# Shaping a minibinder against a plant TPM domain

A tryptophan projects from a helix of the target, a TPM domain-containing protein from green plants, beside the exposed edge of a beta strand. A 74-residue minibinder is placed against this site.

Target sequence: MLTSAAAAVLSVSMLAGGVSPAEARPAGVNRPELLPKRFARVIDVAGFLSEGQEKRLEKDLERLEDDTGYKLRVLAQNYPETPGLAVRDFWKVDDRSIVFVADPSLGGNILNFNVGAEVDLNVPKSFWSRLSGKYGNKFFWQEKGEDASIEAAVIAIDTCLREPPGPRACANIQ

Starting binder: MSETLKAKLEALENEDDEDEKFFALIFFDEDGKRVFSWIQAEGVLDTVLEWFKGDAEFEYEIDEDGNVEIRIIN

Structure prediction before any mutation:
């Protein structure tokens, strides 16, 4: 009866704040110093994007936000090199926010999404899994590059968010 | 006392993927209203929770219905 639930329970006897290399909490797991000094919608800690790609994506995300009210934000990182939860305050994450975390070290699929409650209401959850399956799988980004996965995902999300809400919304991913 | 967060782990359908399975971890406030969801491939749940907790310590339990209780220990 308790076997599966007990297997999922992690013992948390380690102290908060300190970093232990033997535990899953190395120094810098939450490294807010990795955040840019000025506001940016795209933060590329990992170096997956060229400067031109970052600027193009930044403009696309600004336009999407102006047109739809949805706040798409992109964090490209390689765990444990991450600003961590500091991005939530930095970006003022809310119900209309999507924090797209591009990180190939989180199980091999580079596409990871934190979506606000209003996004959940308007975008079917299957959209995110189909998107991750198509452009986030290890075969794709190892062959095409992490930048290709990121750009394809942003294009698909932009297209989806501009569609009227409904059960058929976001059905096609190009 | 410890902080306790309530969530639901739901499996997601993926017609285009070979063997990858995806899950939504849906978080709720104290009134039972959805707050946000985290969508990831299977096998990254612990890493996603590490992201969520930051520098804190945590433990979690998942029941047979996919209900998740996360306790953050200070």
């Amino acid at each position: 009866m308790l076997t599966s639930a007990a297997a999922a329970v992690l013992s948390v006897s380690m102290l908060a704040g300190g970093v232990s290399p033997a535990e899953a909490r190395p120094a810098g797991v939450n490294r807010p110093e990795l955040l840019p000094k000025r506001f940016a919608r795209v933060i590329d800690v990992a170096g997956f994007l060229s400067e031109g790609q970052e600027k193009r994506l930044e403009k696309d995300l600004e336009r999407l936000e102006d047109d739809t009210g949805y706040k798409l934000r992109v964090l490209a990182q390689n765990y444990p090199e991450t600003p961590g939860l500091a991005v939530r305050d930095f970006w003022k994450v809310d119900d209309r926010s999507i924090v797209f975390v591009a990180d190939p070290s989180l199980g091999g699929n580079i596409l990871n999404f934190n979506v606000g409650a209003e996004v959940d209401l308007n975008v079917p959850k299957s959209f995110w899994s189909r998107l991750s399956g198509k452009y986030g799988n290890k075969f794709f980004w190892q062959e095409k590059g992490e930048d290709a996965s990121i750009e394809a995902a942003v294009i698909a999300i932009d297209t989806c968010l501009r569609e009227p809400p409904g059960p058929r919304a976001c059905a096609n991913i190009q | 006392m410890s902080e306790t967060l309530k969530a639901k782990l739901e499996a997601l359908e993926n017609e285009d993927d070979e063997d990858e399975k995806f899950f939504a971890l849906i978080f709720f406030d104290e009134d039972g209203k959805r707050v946000f969801s985290w969508i990831q491939a299977e096998g990254v749940l612990d890493t996603v929770l590490e992201w969520f907790k930051g520098d804190a310590e945590f433990e979690y339990e998942i029941d047979e219905d996919g209900n998740v209780e996360i306790r953050i220990i200070n």

All structures and outcomes here are computed: a structure prediction model scores each interface, and nothing is measured at the bench.

At the start, the binder's third strand pairs with target Phe113, Val115 and Ala117, and its Ile39 rests on that tryptophan, Trp128. Its second strand faces target Lys125 to Gly133, while its helix reaches target Leu85 and Leu106. Each design is made from, and compared with, the best so far, called the reference. Replacements are always in the binder, and the residues they touch belong to the target.

## Design 1

Asp17Glu, Thr47Tyr and Lys53Arg alter a loop residue grazing Gly133 and two helix residues, one against Leu106 and one brushing Arg25. The score is essentially unchanged, so the reference stays. Glu17 packs on Gly133, while Tyr47 and Arg53 hydrogen-bond to Gln77 and Tyr79. Such bonds may merely replace bonds to water.

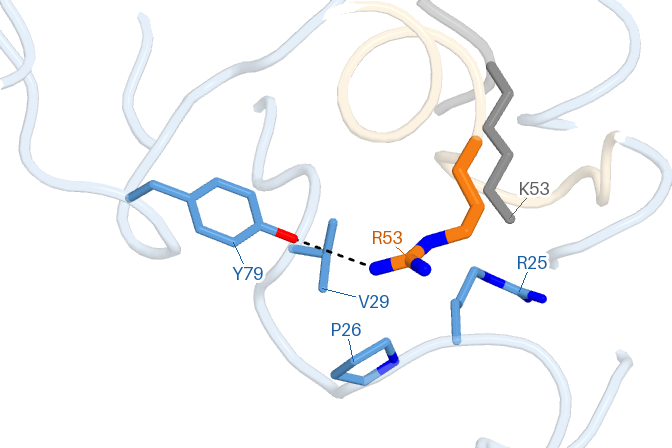
Lys53Arg near target Arg25 and Tyr79, with the old binder overlaid on the new pose; in close-ups, old side chains are gray, new ones orange and target residues blue. The close-ups each come from a single predicted structure, whose polar contacts are dashed; the description keeps to bonds found in a majority of the models.

## Design 2

Ser37Thr changes a third-strand residue that bonds to Val115 through its backbone and also hydrogen-bonds to Asp120. The design is superior by the score and becomes the reference. Both bonds persist. Threonine keeps the hydroxyl, and its branched side chain favors strand geometry, which probably steadies the pairing.

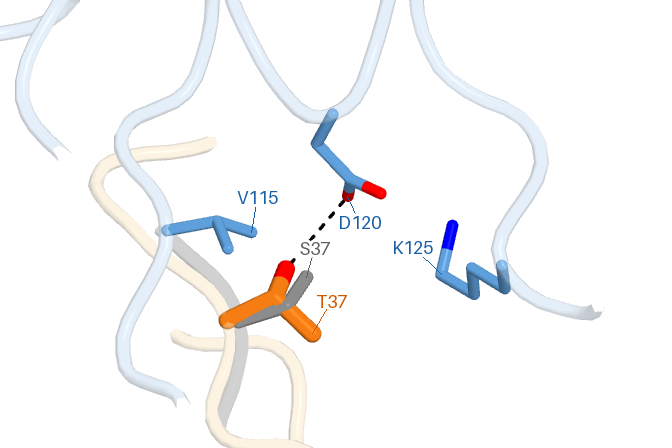
Ser37Thr with target Val115, Asp120 and Lys125.

## Design 3

Val44Ile, in a loop, and Glu61Thr, in the fourth strand, replace residues without steady target contact. The result is level with the reference, which stands. Neither new side chain reaches the target, and binder Val35 loses its backbone bond to Ala117.

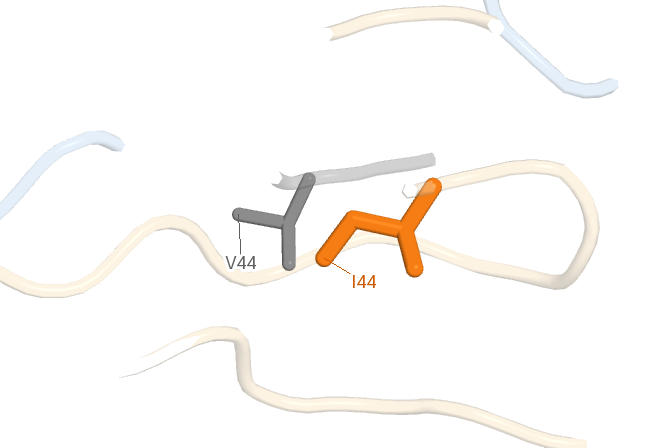
Val44Ile, with no target residue close enough to draw.

## Design 4

Glu15Asp changes a loop residue grazing Arg130, Ile26Thr a strand residue against Lys125, Val35Leu the backbone partner of Ala117, and Asp46Glu a helix residue without steady contact. By the score this combination is superior, and all four carry forward. Asp15 packs on Arg130, Thr26 only brushes Asp120 and Lys125, and Leu35 keeps the backbone bond. Binder Phe22 also regains a contact with Asn109 lost in Design 2. Polar residues may suit these charged neighbors, but no replacement is isolated.

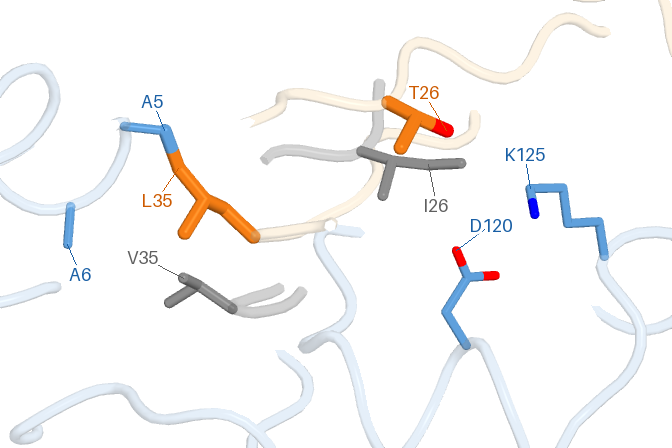
Val35Leu and Ile26Thr with target Ala5, Ala6, Asp120 and Lys125.

## Design 5

Phe22Trp enlarges a second-strand ring lying on Asn109, Ser129, Ser132 and Gly133. With it come Glu3Met, at a residue barely reaching Leu15, and Glu30Ser, away from the interface. The design is far inferior by the score and is dropped. Trp22 misses Gly133, binder residues 12 and 13 lose Ser129, and binder Glu20 loses its bond to Asn109. The larger ring may pry this region away.

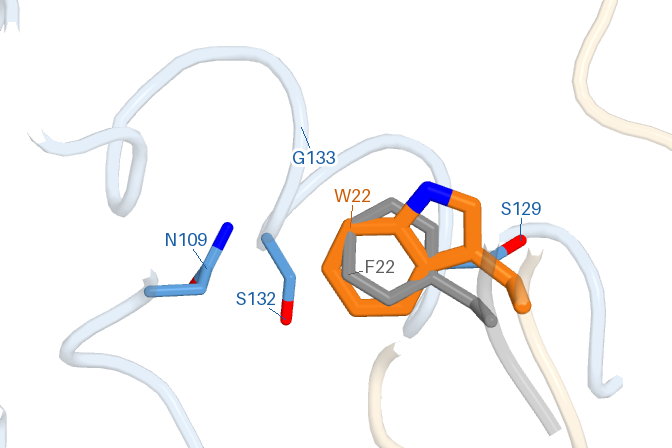
Phe22Trp with target Asn109, Ser129, Ser132 and Gly133.

## Design 6

Ile39Arg alters the residue that pairs with Phe113 and packs on Val115 and Trp128. Ala24Gly removes a methyl against Lys125, Glu50Gly a side chain against Tyr79 and Leu106, and Asp16Gly one skimming Arg130, Gly133 and Lys134. The outcome is far inferior by the score, and the reference holds. The model cannot place the binder with confidence. A charge in a hydrophobic patch is a plausible cause, although three new glycines could also loosen the fold.

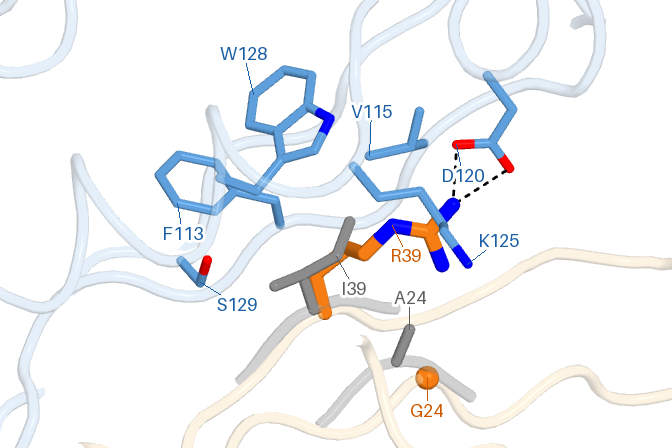
Ile39Arg and Ala24Gly with target Val115, Lys125, Trp128 and their neighbors.

## Design 7

Glu13Asp shortens a loop residue whose backbone bonds to Ser129. The score hardly moves, and the replacement is not kept. Asp13 only grazes Ser129, suggesting that this bond contributes little.

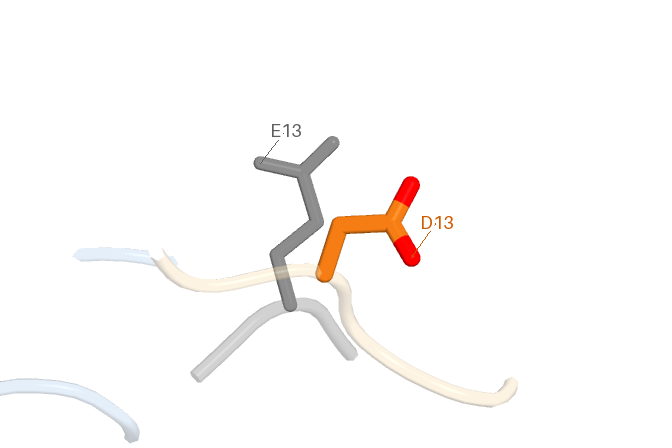
Glu13Asp, with no target residue within drawing range.

## Design 8

Glu20Asp shortens a loop residue hydrogen-bonded to Asn109, Gln40Glu charges a strand residue bonded to Asn112, and Met1Arg changes the free terminus. This design is inferior by the score and is set aside. Both hydrogen bonds vanish, though Glu40 still packs on Asn112. Aspartate is probably too short to hold Asn109, but the new charge at 40 could also matter.

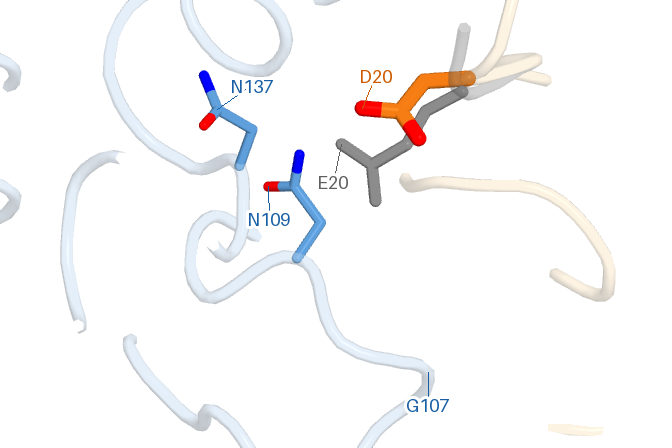
Glu20Asp with target Gly107, Asn109 and Asn137.

## Design 9

Thr37His and Phe36Tyr change the pairing strand, where threonine bonds to Val115 and Asp120 and phenylalanine touches Arg88 and Asn114. Glu20His replaces the partner of Asn109, and Glu3Gln a residue grazing Leu15. The score marks the design as far inferior, leaving the reference in place. His37 keeps the backbone bond but loses Asp120, Tyr36 loses Asn114, and His20 has no steady contact. Binder Phe22 and Ala24 also lose contacts, so bulk at 37 may displace the neighboring strand.

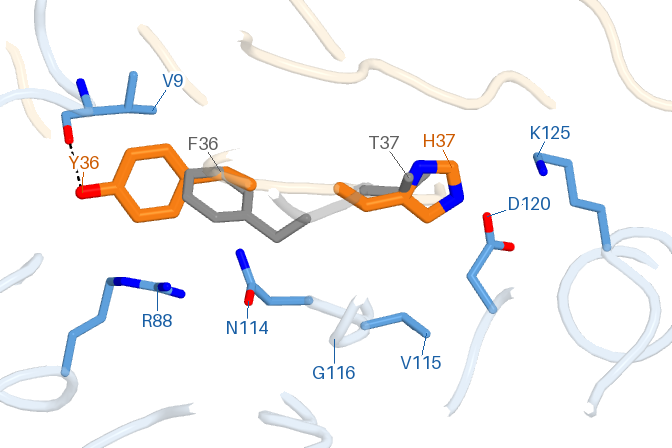
Thr37His and Phe36Tyr with target Arg88, Asn114, Val115, Asp120 and Lys125.

## Design 10

Glu13Lys reverses the charge of the residue bonded to Ser129, Phe28Tyr alters a noncontacting strand position, and Glu50Leu replaces a helix residue touching Tyr79 and Leu106. The design ties with the reference and is not adopted. Leu50 still packs on Tyr79. Lys13 leaves the target, but binder Asn14 takes over the bonding to Ser129, perhaps compensating.

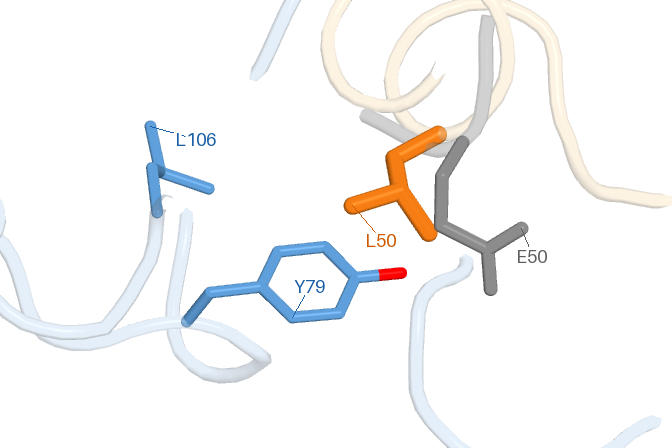
Glu50Leu with target Tyr79 and Leu106, the old binder overlaid on the new pose.

## Design 11

Glu13Asp returns at the Ser129 contact, joined by Gln40Phe, at the partner of Asn112, and Phe52Gln, at a helix residue lying on Gly84 and Leu85. The trio is superior by the score and forms the new reference. Asp13 keeps the backbone bond, Phe40 and Gln52 touch the target only lightly, and binder Val44 now packs on Leu106. Since Glu13Asp alone was neutral, the other two may help the binder reseat. The bond from position 40 appears dispensable.

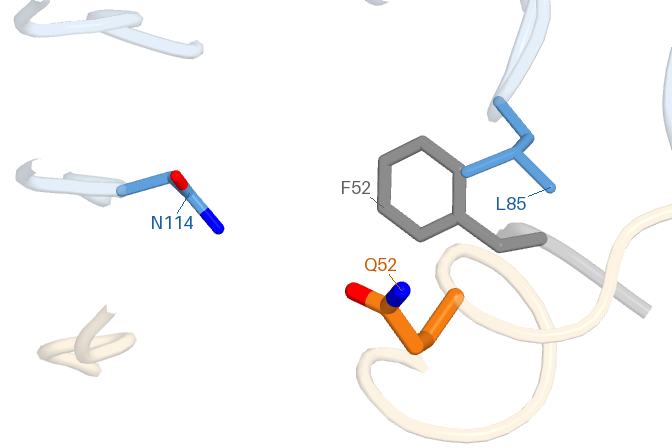
Phe52Gln with target Leu85 and Asn114, the old binder overlaid on the new pose.

## Design 12

Asp16Phe puts a ring at a loop position that currently lacks steady contact. The score is about the same, and Asp16 stays. Phe16 packs on Arg130, Gly133 and Lys134, but covering this polar rim apparently earns little.

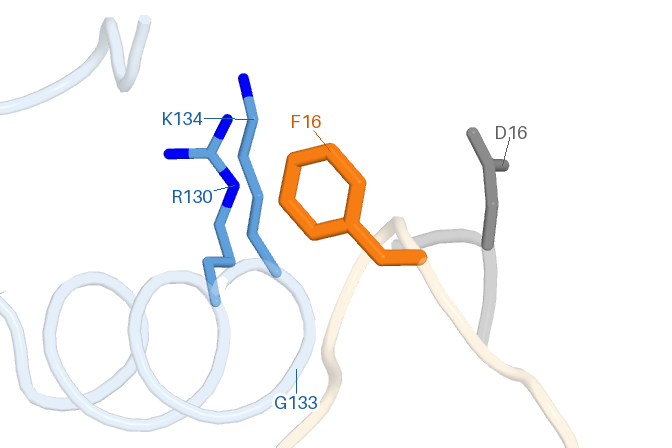
Asp16Phe with target Arg130, Gly133 and Lys134.

## Design 13

Ala24Ser adds a hydroxyl against Lys125, while Arg34Met removes a loop charge that pairs with Asp120 but also lies near Lys125. Neither superior nor inferior by the score, the design is passed over. Ser24 retains its contact, and Met34 packs on Ala117 and Asp120. Losing an attraction and a repulsion together may cancel out.

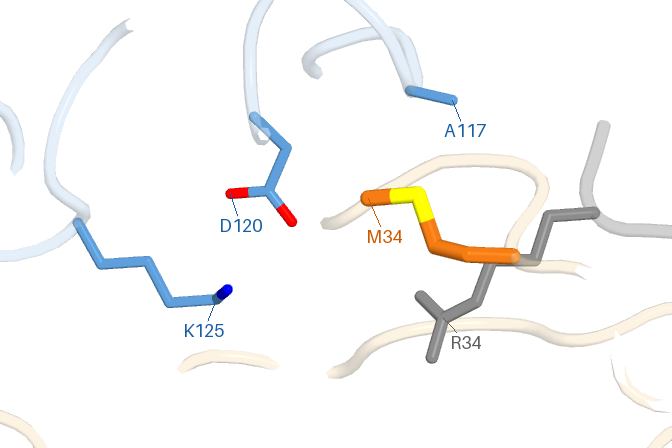
Arg34Met with target Ala117, Asp120 and Lys125.

## Design 14

Glu61Thr, at the noncontacting fourth-strand position, now appears alone. It leaves the score about where it was and is not retained. Thr61 stays clear of the target, and a new salt bridge from binder Glu10 to Lys125 brings no evident gain.

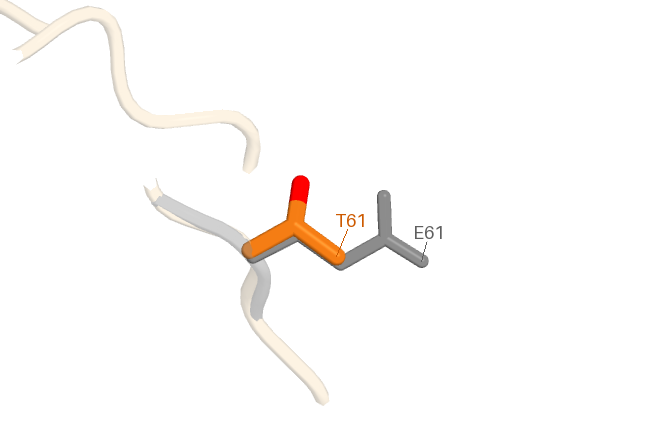
Glu61Thr, the old binder overlaid on the new pose, with no target residue near enough to draw.

## Design 15

Val44Ile recurs, with the valine now against Leu106, alongside Lys53Leu at a helix residue brushing Leu85. The pair proves superior by the score and becomes the reference. Ile44 packs on Leu106, Leu53 still only brushes Leu85, and binder Leu35 recovers its backbone bond to Ala117. Isoleucine may help now that, unlike in Design 3, it has a hydrophobic partner, though Leu53 could equally contribute.

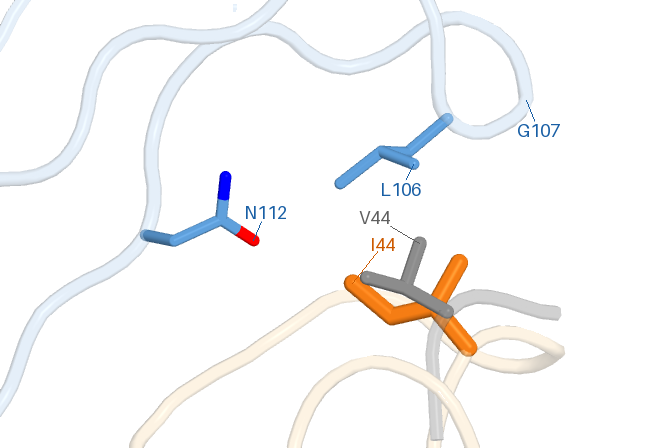
Val44Ile with target Leu106, Gly107 and Asn112.

## Design 16

Phe40Met replaces the ring grazing Asn112. Gly54Asp and Asp55Glu alter a loop lightly touching Ala27 through Asn30 and Leu85. By the score the result is inferior, and it is discarded. Met40 stays marginal, Asp54 bonds to Asn30, and Glu55 to the Val29 backbone, but binder Trp51 loses Asn112 and binder Glu10 loses Lys125. The new loop contacts may pull the binder from a better seat.

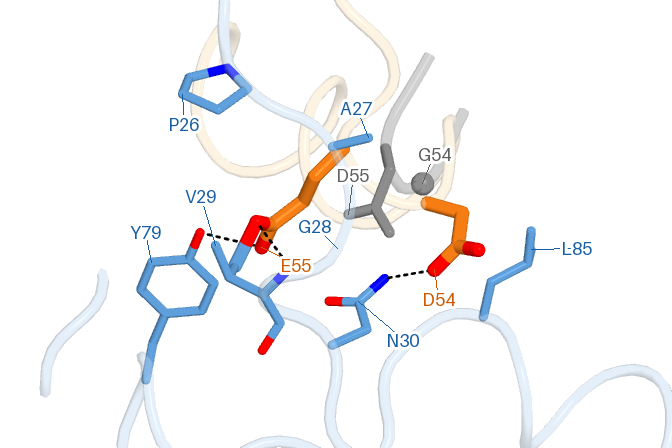
Asp55Glu and Gly54Asp with target Pro26 through Asn30, Tyr79 and Leu85.

## Design 17

Glu20Met removes the carboxylate bonded to Asn109, Thr37Ser restores the original partner of Val115 and Asp120, and Gln52His changes a residue skimming Leu85, Arg88 and Asn114. The design is inferior by the score, so the reference remains. Met20 barely reaches Asn109, Ser37 keeps both bonds, and His52 packs on Arg88 as binder Phe36 loses it. The decline fits the earlier preferences for Glu20 and Thr37 without separating them.

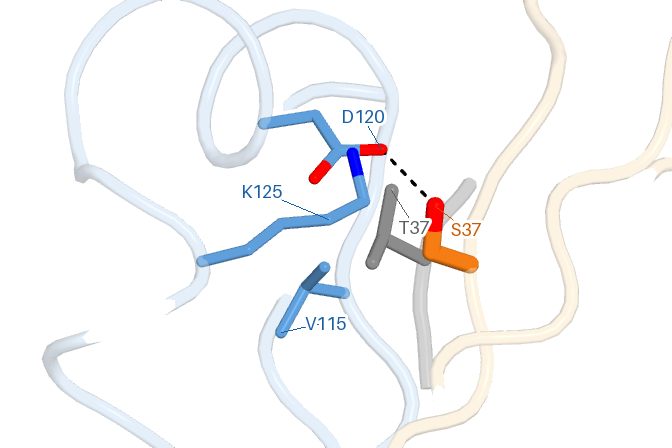
Thr37Ser with target Val115, Asp120 and Lys125.

## What this target wants from a binder

Design 15 is the best overall, far superior to the start by the score, with a confidently predicted interface. It carries Glu13Asp, Glu15Asp, Ile26Thr, Val35Leu, Ser37Thr, Gln40Phe, Val44Ile, Asp46Glu, Phe52Gln and Lys53Leu.

Final binder: MSETLKAKLEALDNDDDEDEKFFALTFFDEDGKRLFTWIFAEGILETVLEWQLGDAEFEYEIDEDGNVEIRIIN

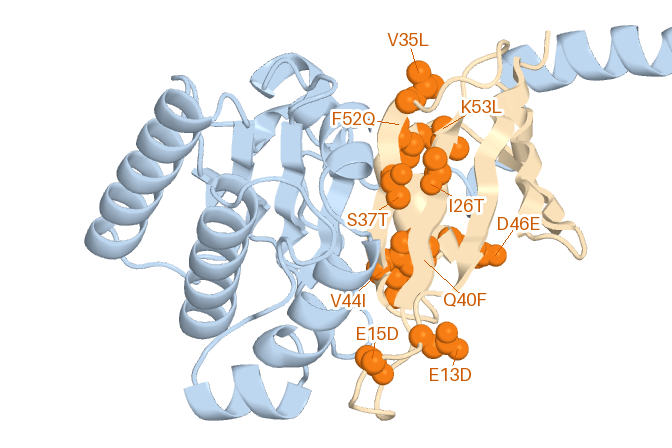
The final complex, with the target pale blue, the binder pale orange and side chains that differ from the start as orange spheres.

The predictions favor a strand whose positions 35, 37 and 39 pair with target Ala117, Val115 and Phe113. Threonine at 37, bonding to target Asp120, is the one gain shown in isolation. The other preferences are inferred from grouped replacements and retained contacts: hydrophobic Ile39 on target Val115 and Trp128, phenylalanine at 22 against the target helix, and glutamate at 20 to reach target Asn109. Binder Trp38, Ile44, Thr47 and Trp51 cover the nonpolar surface around target Val101 and Leu106.

The predictions argue against larger rings at 22, histidine at 37, charge at 39, multiple new glycines and giving up Glu20. Extra contacts along the polar rim do not by themselves improve predicted binding.